Editing a minibinder against a DUF1851 protein

The target was a DUF1851 domain-containing protein from Burkholderiales.

Target sequence: MQDLTVAFDVGQRDTLLADWQWLIGKHRLPILFTASGNAFVQDVNDGSIHLLDTGEGRLKPACDSADQLRHLLDDVNFVIAHFDVNAIGQLKSEGRELAAGQVWSFIHPPVLGGSFDTDNYEPTDLAVHFSIQGQIHRQVKDLPDGAAISSIQLK

Starting binder sequence: RFSDYPEGREILRRLEEEYGDHPAFVIGAEHLMRQRGVSSVEDLSLEDLERIRRDVRRFAFIKR

All structures and binding outcomes described here were computed, and none was measured.

1. The first variant combined the binder edits P23→Q, R34→Y, D55→Y and I62→D, and it ranked far worse than the starting design. Originally, I62 lay against the target's I136, I152 and L154, while D55 hydrogen-bonded to the backbone of target D125. The variant could not be placed reliably, but a charge facing that nonpolar patch was one plausible cost. The start remained the working design.

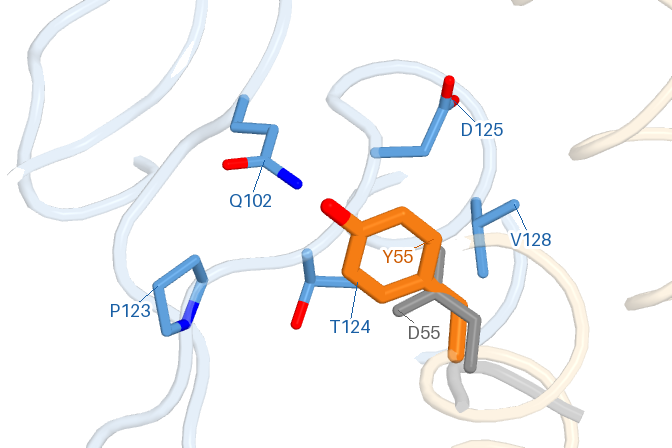
D55→Y overlaid on the earlier pose, with the old side chain gray, the new one orange, and target residues including T124 and D125 blue. Throughout, dashed lines are the polar contacts of just the one model drawn; the description keeps to bonds found in a majority of the models.

2. With R54→F, F59→V, I62→L and K63→R, predicted affinity fell steeply. The binder's F59 had rested on target V128 and I132, whereas R54 and K63 only grazed the surface. Valine may have been too short to replace the ring, although no trustworthy pose emerged to show it.

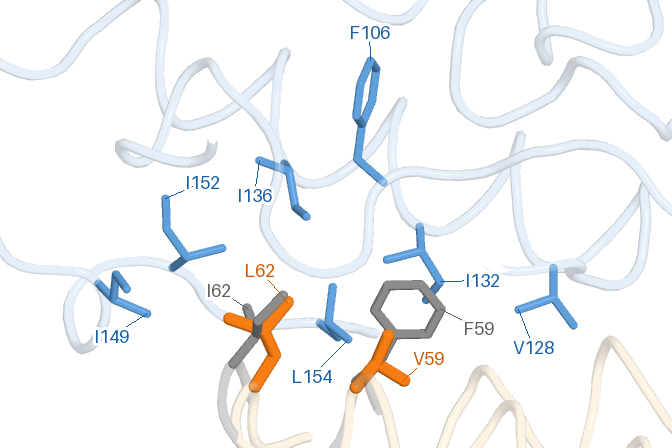
I62→L and F59→V, with target V128, I132, I136 and L154.

3. K63→E, on its own, ranked worse. The lysine had brushed target I152, Q153 and L154, and the glutamate formed a backbone-to-backbone hydrogen bond with L154. Such a bond does not use the side chain, and gaining it did not explain the decline.

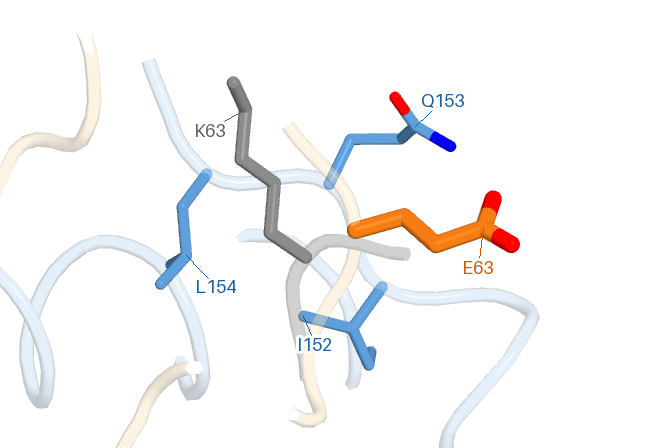
K63→E beside target I152, Q153 and L154.

4. The set D21→P, A24→S, I27→T and K63→F was computed to be strongly unfavorable. Of these binder residues, only I27 had made substantial contact, against target A127 and V128. A smaller, more polar threonine would probably cover them less well, but the variant's placement was uncertain and the other edits could have contributed.

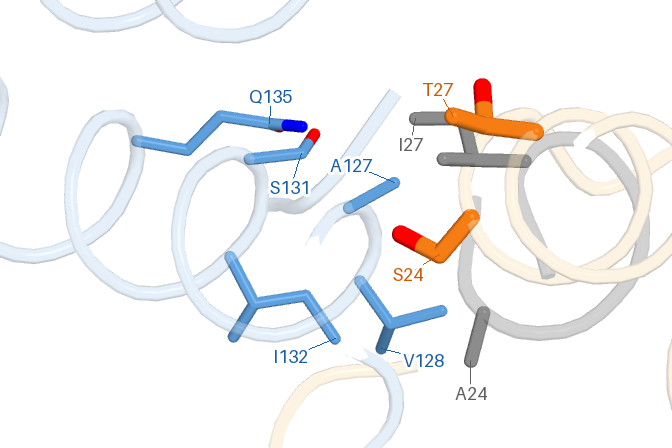
A24→S and I27→T overlaid on the earlier pose, with target A127, V128 and I132.

5. Predicted affinity rose with D4→P, V26→R, I62→L and K63→E, and all four were carried into the working design. V26 had made no lasting contact, but the longer R26 hydrogen-bonded to the backbone of target K155. L62 lay on target P109, where I62 had met I136, I152 and L154, and E63 settled against target L154. Position 4 stayed out of steady contact. Elsewhere, binder R58 gained target I107 but lost its bond to the P123 backbone, and binder F61 left target I149. No single edit could be credited, and K63→E alone had ranked worse, so the gain presumably depended on its companions.

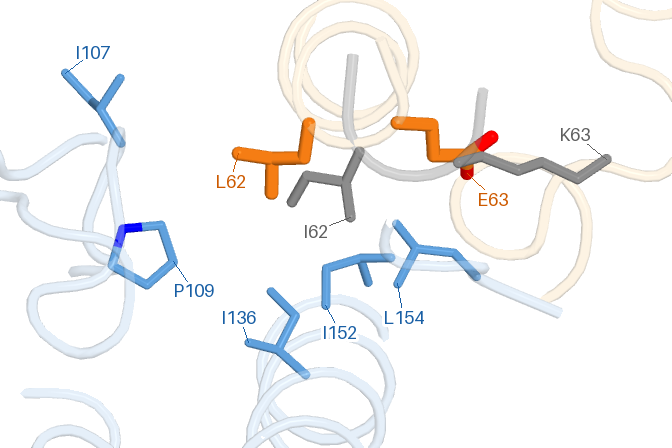
I62→L and K63→E, with target P109, I136, I152 and L154.

6. A variant carrying H31→E, Q35→R, R51→V and E63→R ranked far below the new working design. Binder H31 had hydrogen-bonded to target D125 and leaned on A127. No dependable pose was found, but glutamate here would set one acidic side chain against another, a likely source of repulsion.

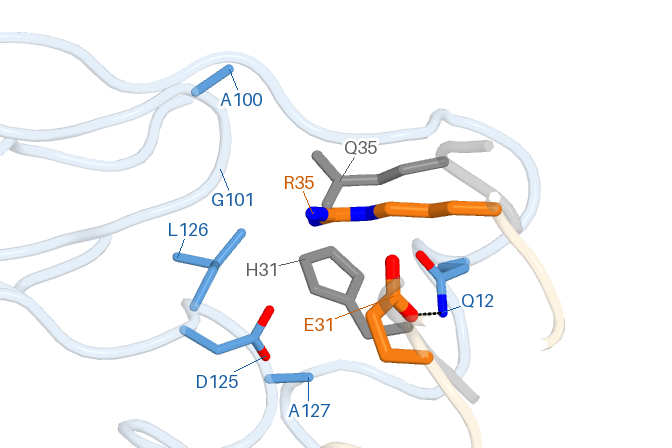
H31→E and Q35→R, with target A100, G101, D125 and A127.

7. The single edit A24→V was expected to hurt badly. Alanine had only skimmed target V128, while valine pressed on target I132, which binder P23 no longer contacted. Binder H31 gave up target D125 for a hydrogen bond to Q12, binder R51 formed a salt bridge with D125, and binder I27 reached target S131. The extra bulk seems to have rearranged the interface, and the new contacts apparently did not repay the lost ones.

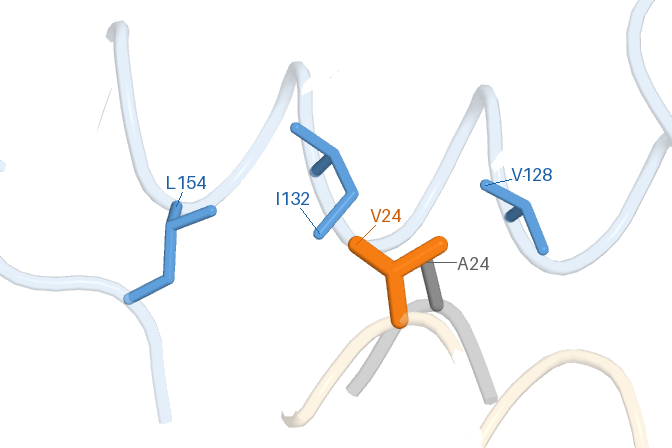
A24→V with target V128, I132 and L154.

8. Predicted affinity was much lower after P23→E, I27→L, F59→H and E63→A. The binder shifted: E23 made a backbone hydrogen bond with target K155 but came near the like-charged target D19. L27 made only glancing contacts, and H59 kept target I132 without the T124 and V128 that phenylalanine had covered. A63 still met target L154, while binder R26 lost its bond to K155. Repulsion and poorer nonpolar packing plausibly outweighed new contacts elsewhere.

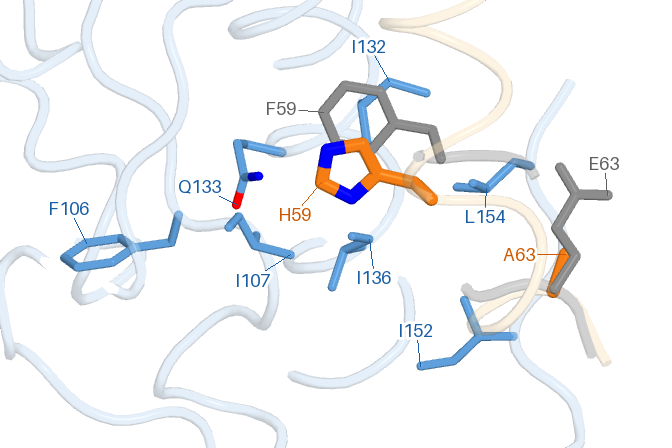
F59→H and E63→A, with target I132, I136 and L154.

9. Together, R34→F, R51→L, D55→N and R58→E ranked far worse. Binder R58 had hydrogen-bonded to target T124 and the F106 backbone while lying along I107 and E122. A glutamate could not donate those bonds and might be repelled by E122, though the model gave no reliable complex in which to check this.

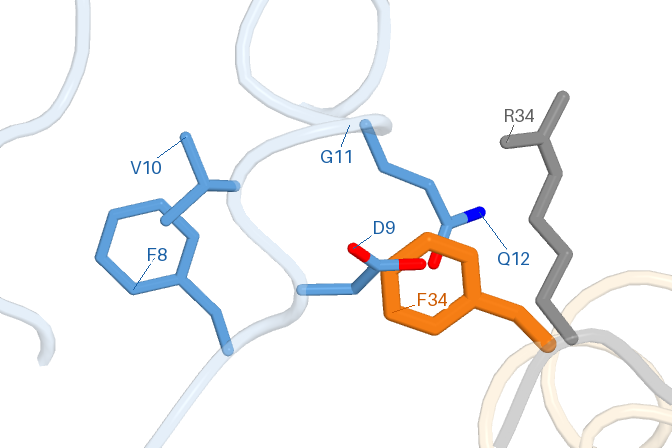
R34→F overlaid on the earlier pose, with target D9, G11 and Q12.

10. The combination I27→M, H31→N, R34→Q and F59→E was computed to be highly unfavorable. Each edit replaced a contacting residue, and the binder's position became uncertain. F59→E was a natural suspect, since burying a charge against target V128 and I132 would strip it of water without offering a partner.

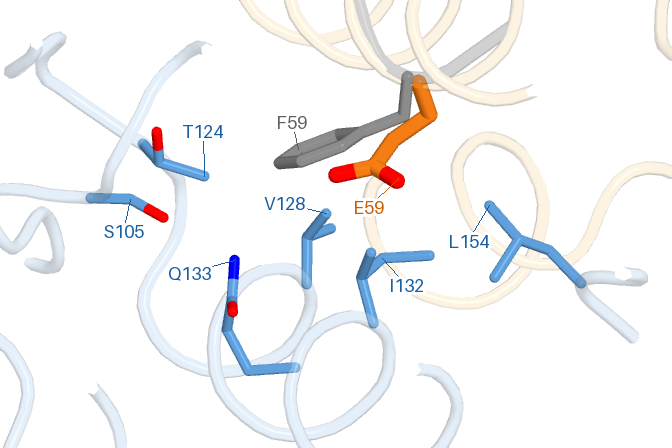
F59→E overlaid on the earlier pose, with target T124, V128 and I132.

11. R26→D alone made predicted affinity fall sharply. Arginine had bonded to the backbone of K155, the last residue of the target chain, and with aspartate no convincing pose remained. The starting design had managed with valine and no such bond, so its loss was probably not the whole story. A negative charge near the target's carboxyl end may have been harmful in itself.

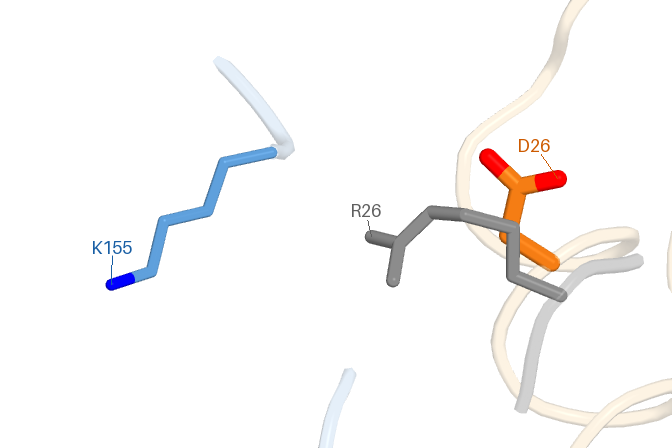
R26→D beside target K155.

12. The variant with P23→Y, I27→G, G28→K and Q35→S ranked much worse. Binder P23 had nestled against target I132, L154 and K155, and binder G28 had just reached target D125 and V128. Large side chains may have crowded both spots, while glycine removed the packing surface of I27. Without a credible pose, these remained inferences.

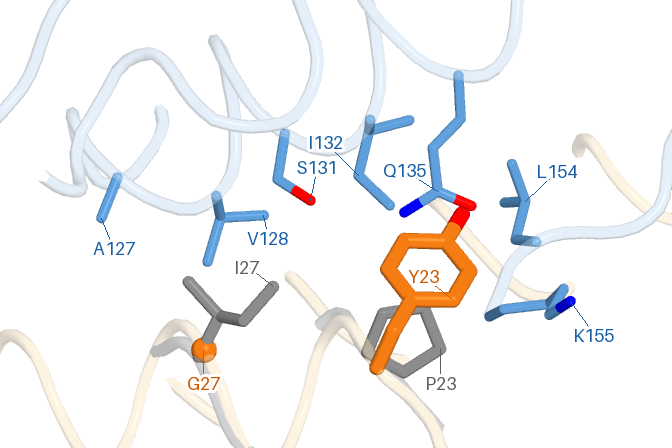
P23→Y and I27→G overlaid on the earlier pose, with target A127, V128, L154 and K155.

13. R34→Q, Q35→S, R58→Y and E63→D were expected to hurt greatly. Before the edits, R34 lay on target Q12, R58 bonded to target F106 and T124, and E63 touched target L154. The new contacts could not be established, but a rigid tyrosine ring seemed unlikely to reproduce the hydrogen bonds of a flexible arginine.

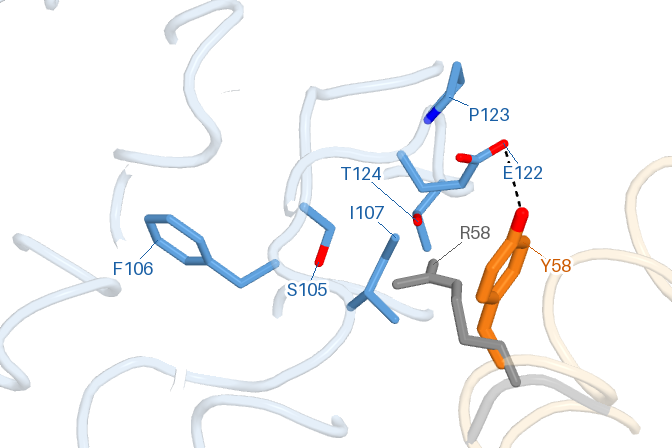
R58→Y with target F106, I107, E122 and T124.

14. For G28→L, R51→K, R58→W and F59→S, predicted affinity was far lower. The binder's neighboring R58 and F59 had together spanned target I107, E122, T124, V128 and I132. Removing both the charge of one and the ring of the other probably undermined that stretch, although the modelled arrangement was too doubtful to interpret.

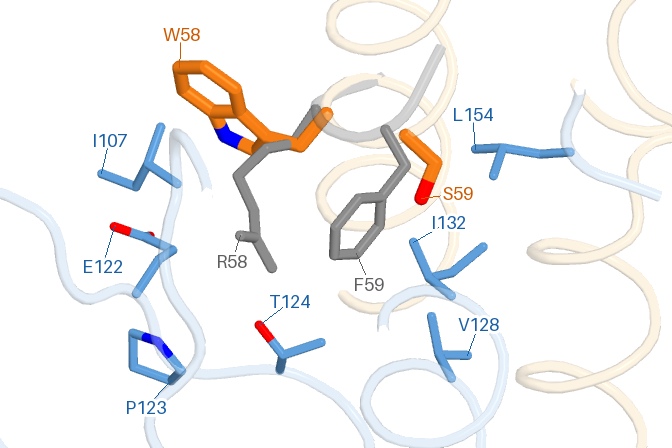
R58→W and F59→S overlaid on the earlier pose, with target E122, T124, V128 and I132.

15. By itself, H31→K was computed to be very unfavorable. Histidine had hydrogen-bonded to target D125 and fitted against both D125 and A127, whereas the lysine variant had no well-defined placement. Opposite charge was evidently not enough to suit the aspartate, which suggested that the compact ring and its bonding geometry mattered.

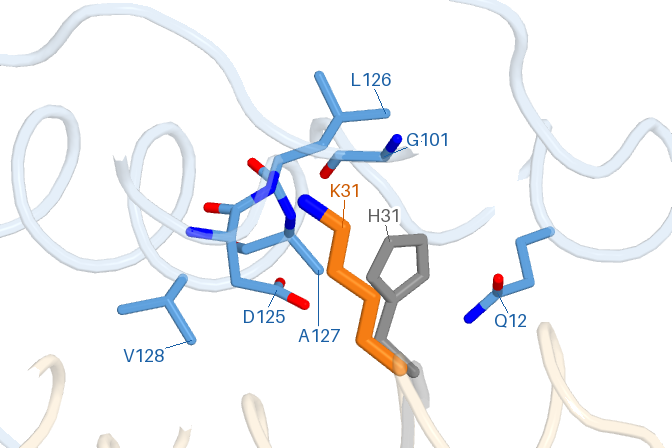
H31→K overlaid on the earlier pose, with target Q12, D125 and A127.

16. F61→H, on its own, ranked better and joined the working design. Neither the phenylalanine it replaced nor the histidine was in steady contact with the target, but binder Q35 gained a hydrogen bond to the backbone of target A100. The benefit may have been indirect, as contacts at position 61 did not explain it.

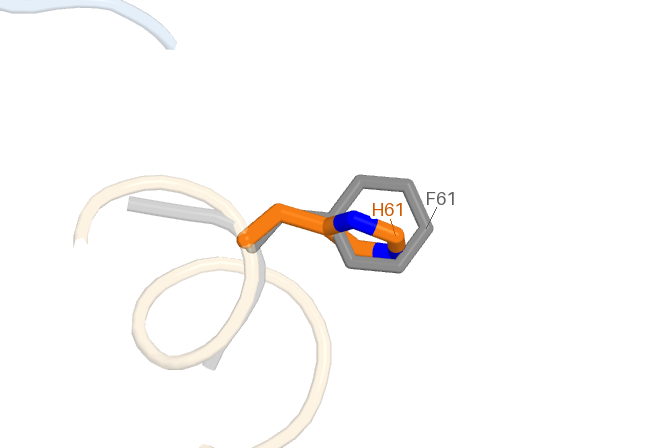
F61→H, with no target residue near enough to be drawn.

17. Predicted affinity fell far below that of the updated working design with A24→E, I27→M, R34→F and R51→Q. Binder R34 had by now formed a salt bridge with target D9, which phenylalanine could not keep. A24→E also brought bulk and charge to a spot where even valine had fared poorly. Either could have contributed, but there was no secure pose to examine.

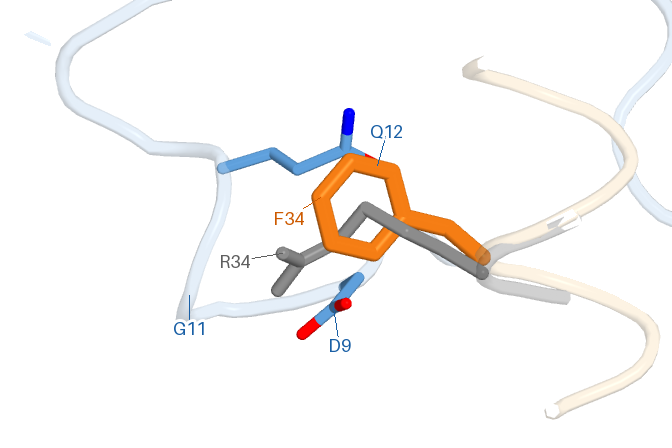
R34→F overlaid on the earlier pose, with target D9, G11 and Q12.

18. The edits P23→S, H31→D, R58→Q and F59→V ranked far worse. Again the binder could not be positioned with confidence. Aspartate at 31 would face the acidic target D125, glutamine at 58 removed a positive charge beside target E122, and the smaller residues at 23 and 59 probably covered less of target I132.

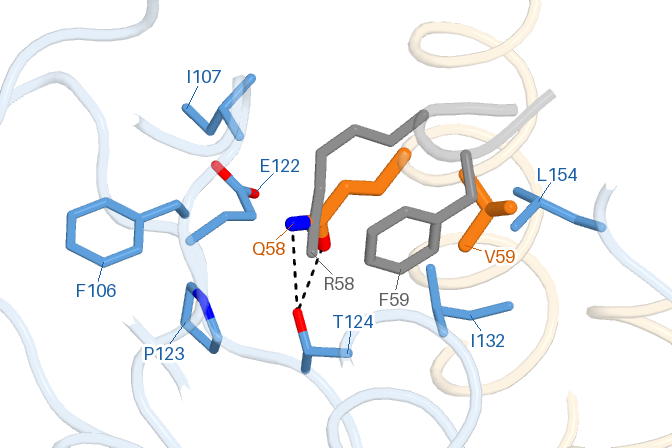
R58→Q and F59→V, with target I107, E122, T124 and I132.

The best design overall was variant 16, carrying D4→P, V26→R, F61→H, I62→L and K63→E. It ranked far better than the start, and its interface was predicted with confidence.

Final binder sequence: RFSPYPEGREILRRLEEEYGDHPAFRIGAEHLMRQRGVSSVEDLSLEDLERIRRDVRRFAHLER

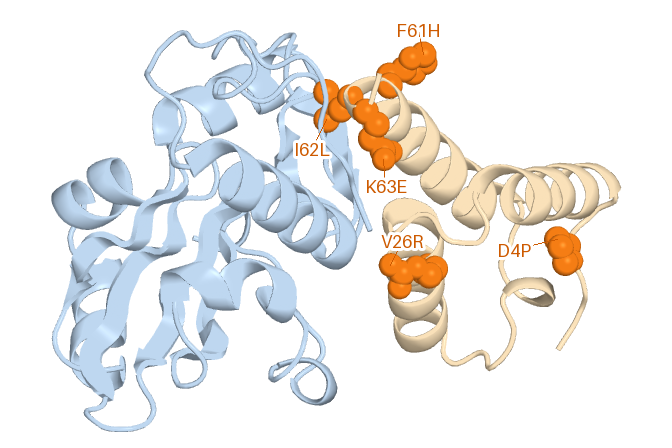
The whole final complex, with the target pale blue, the binder pale orange, and side chains that differ from the start as orange spheres.

For this target, the predictions favored a nonpolar center supplied by the binder's second and third helices: proline at 23, isoleucine at 27 and phenylalanine at 59, together covering target A127, V128, I132 and L154. Beside it, they favored a histidine at 31 bonding to target D125, an aspartate at 55 accepting a bond from that residue's backbone, and an arginine at 58 reaching target E122 and T124. Among these, only H31 was edited alone, so the case for the others rested on contacts and combined edits.

Around the edge, the preferred design used arginine at 34 to pair with target D9, leucine at 62 to cover target P109, and R26, Q35 and E63 to bond to the target backbone at K155, A100 and L154, respectively. Position 24 was best left a small alanine, and histidine was preferred to phenylalanine at 61. The predictions argued most clearly against added bulk at 24, aspartate at 26 and lysine at 31. More tentatively, they disfavored acidic side chains facing target D19, E122 or D125, and smaller or more polar ones in the nonpolar center.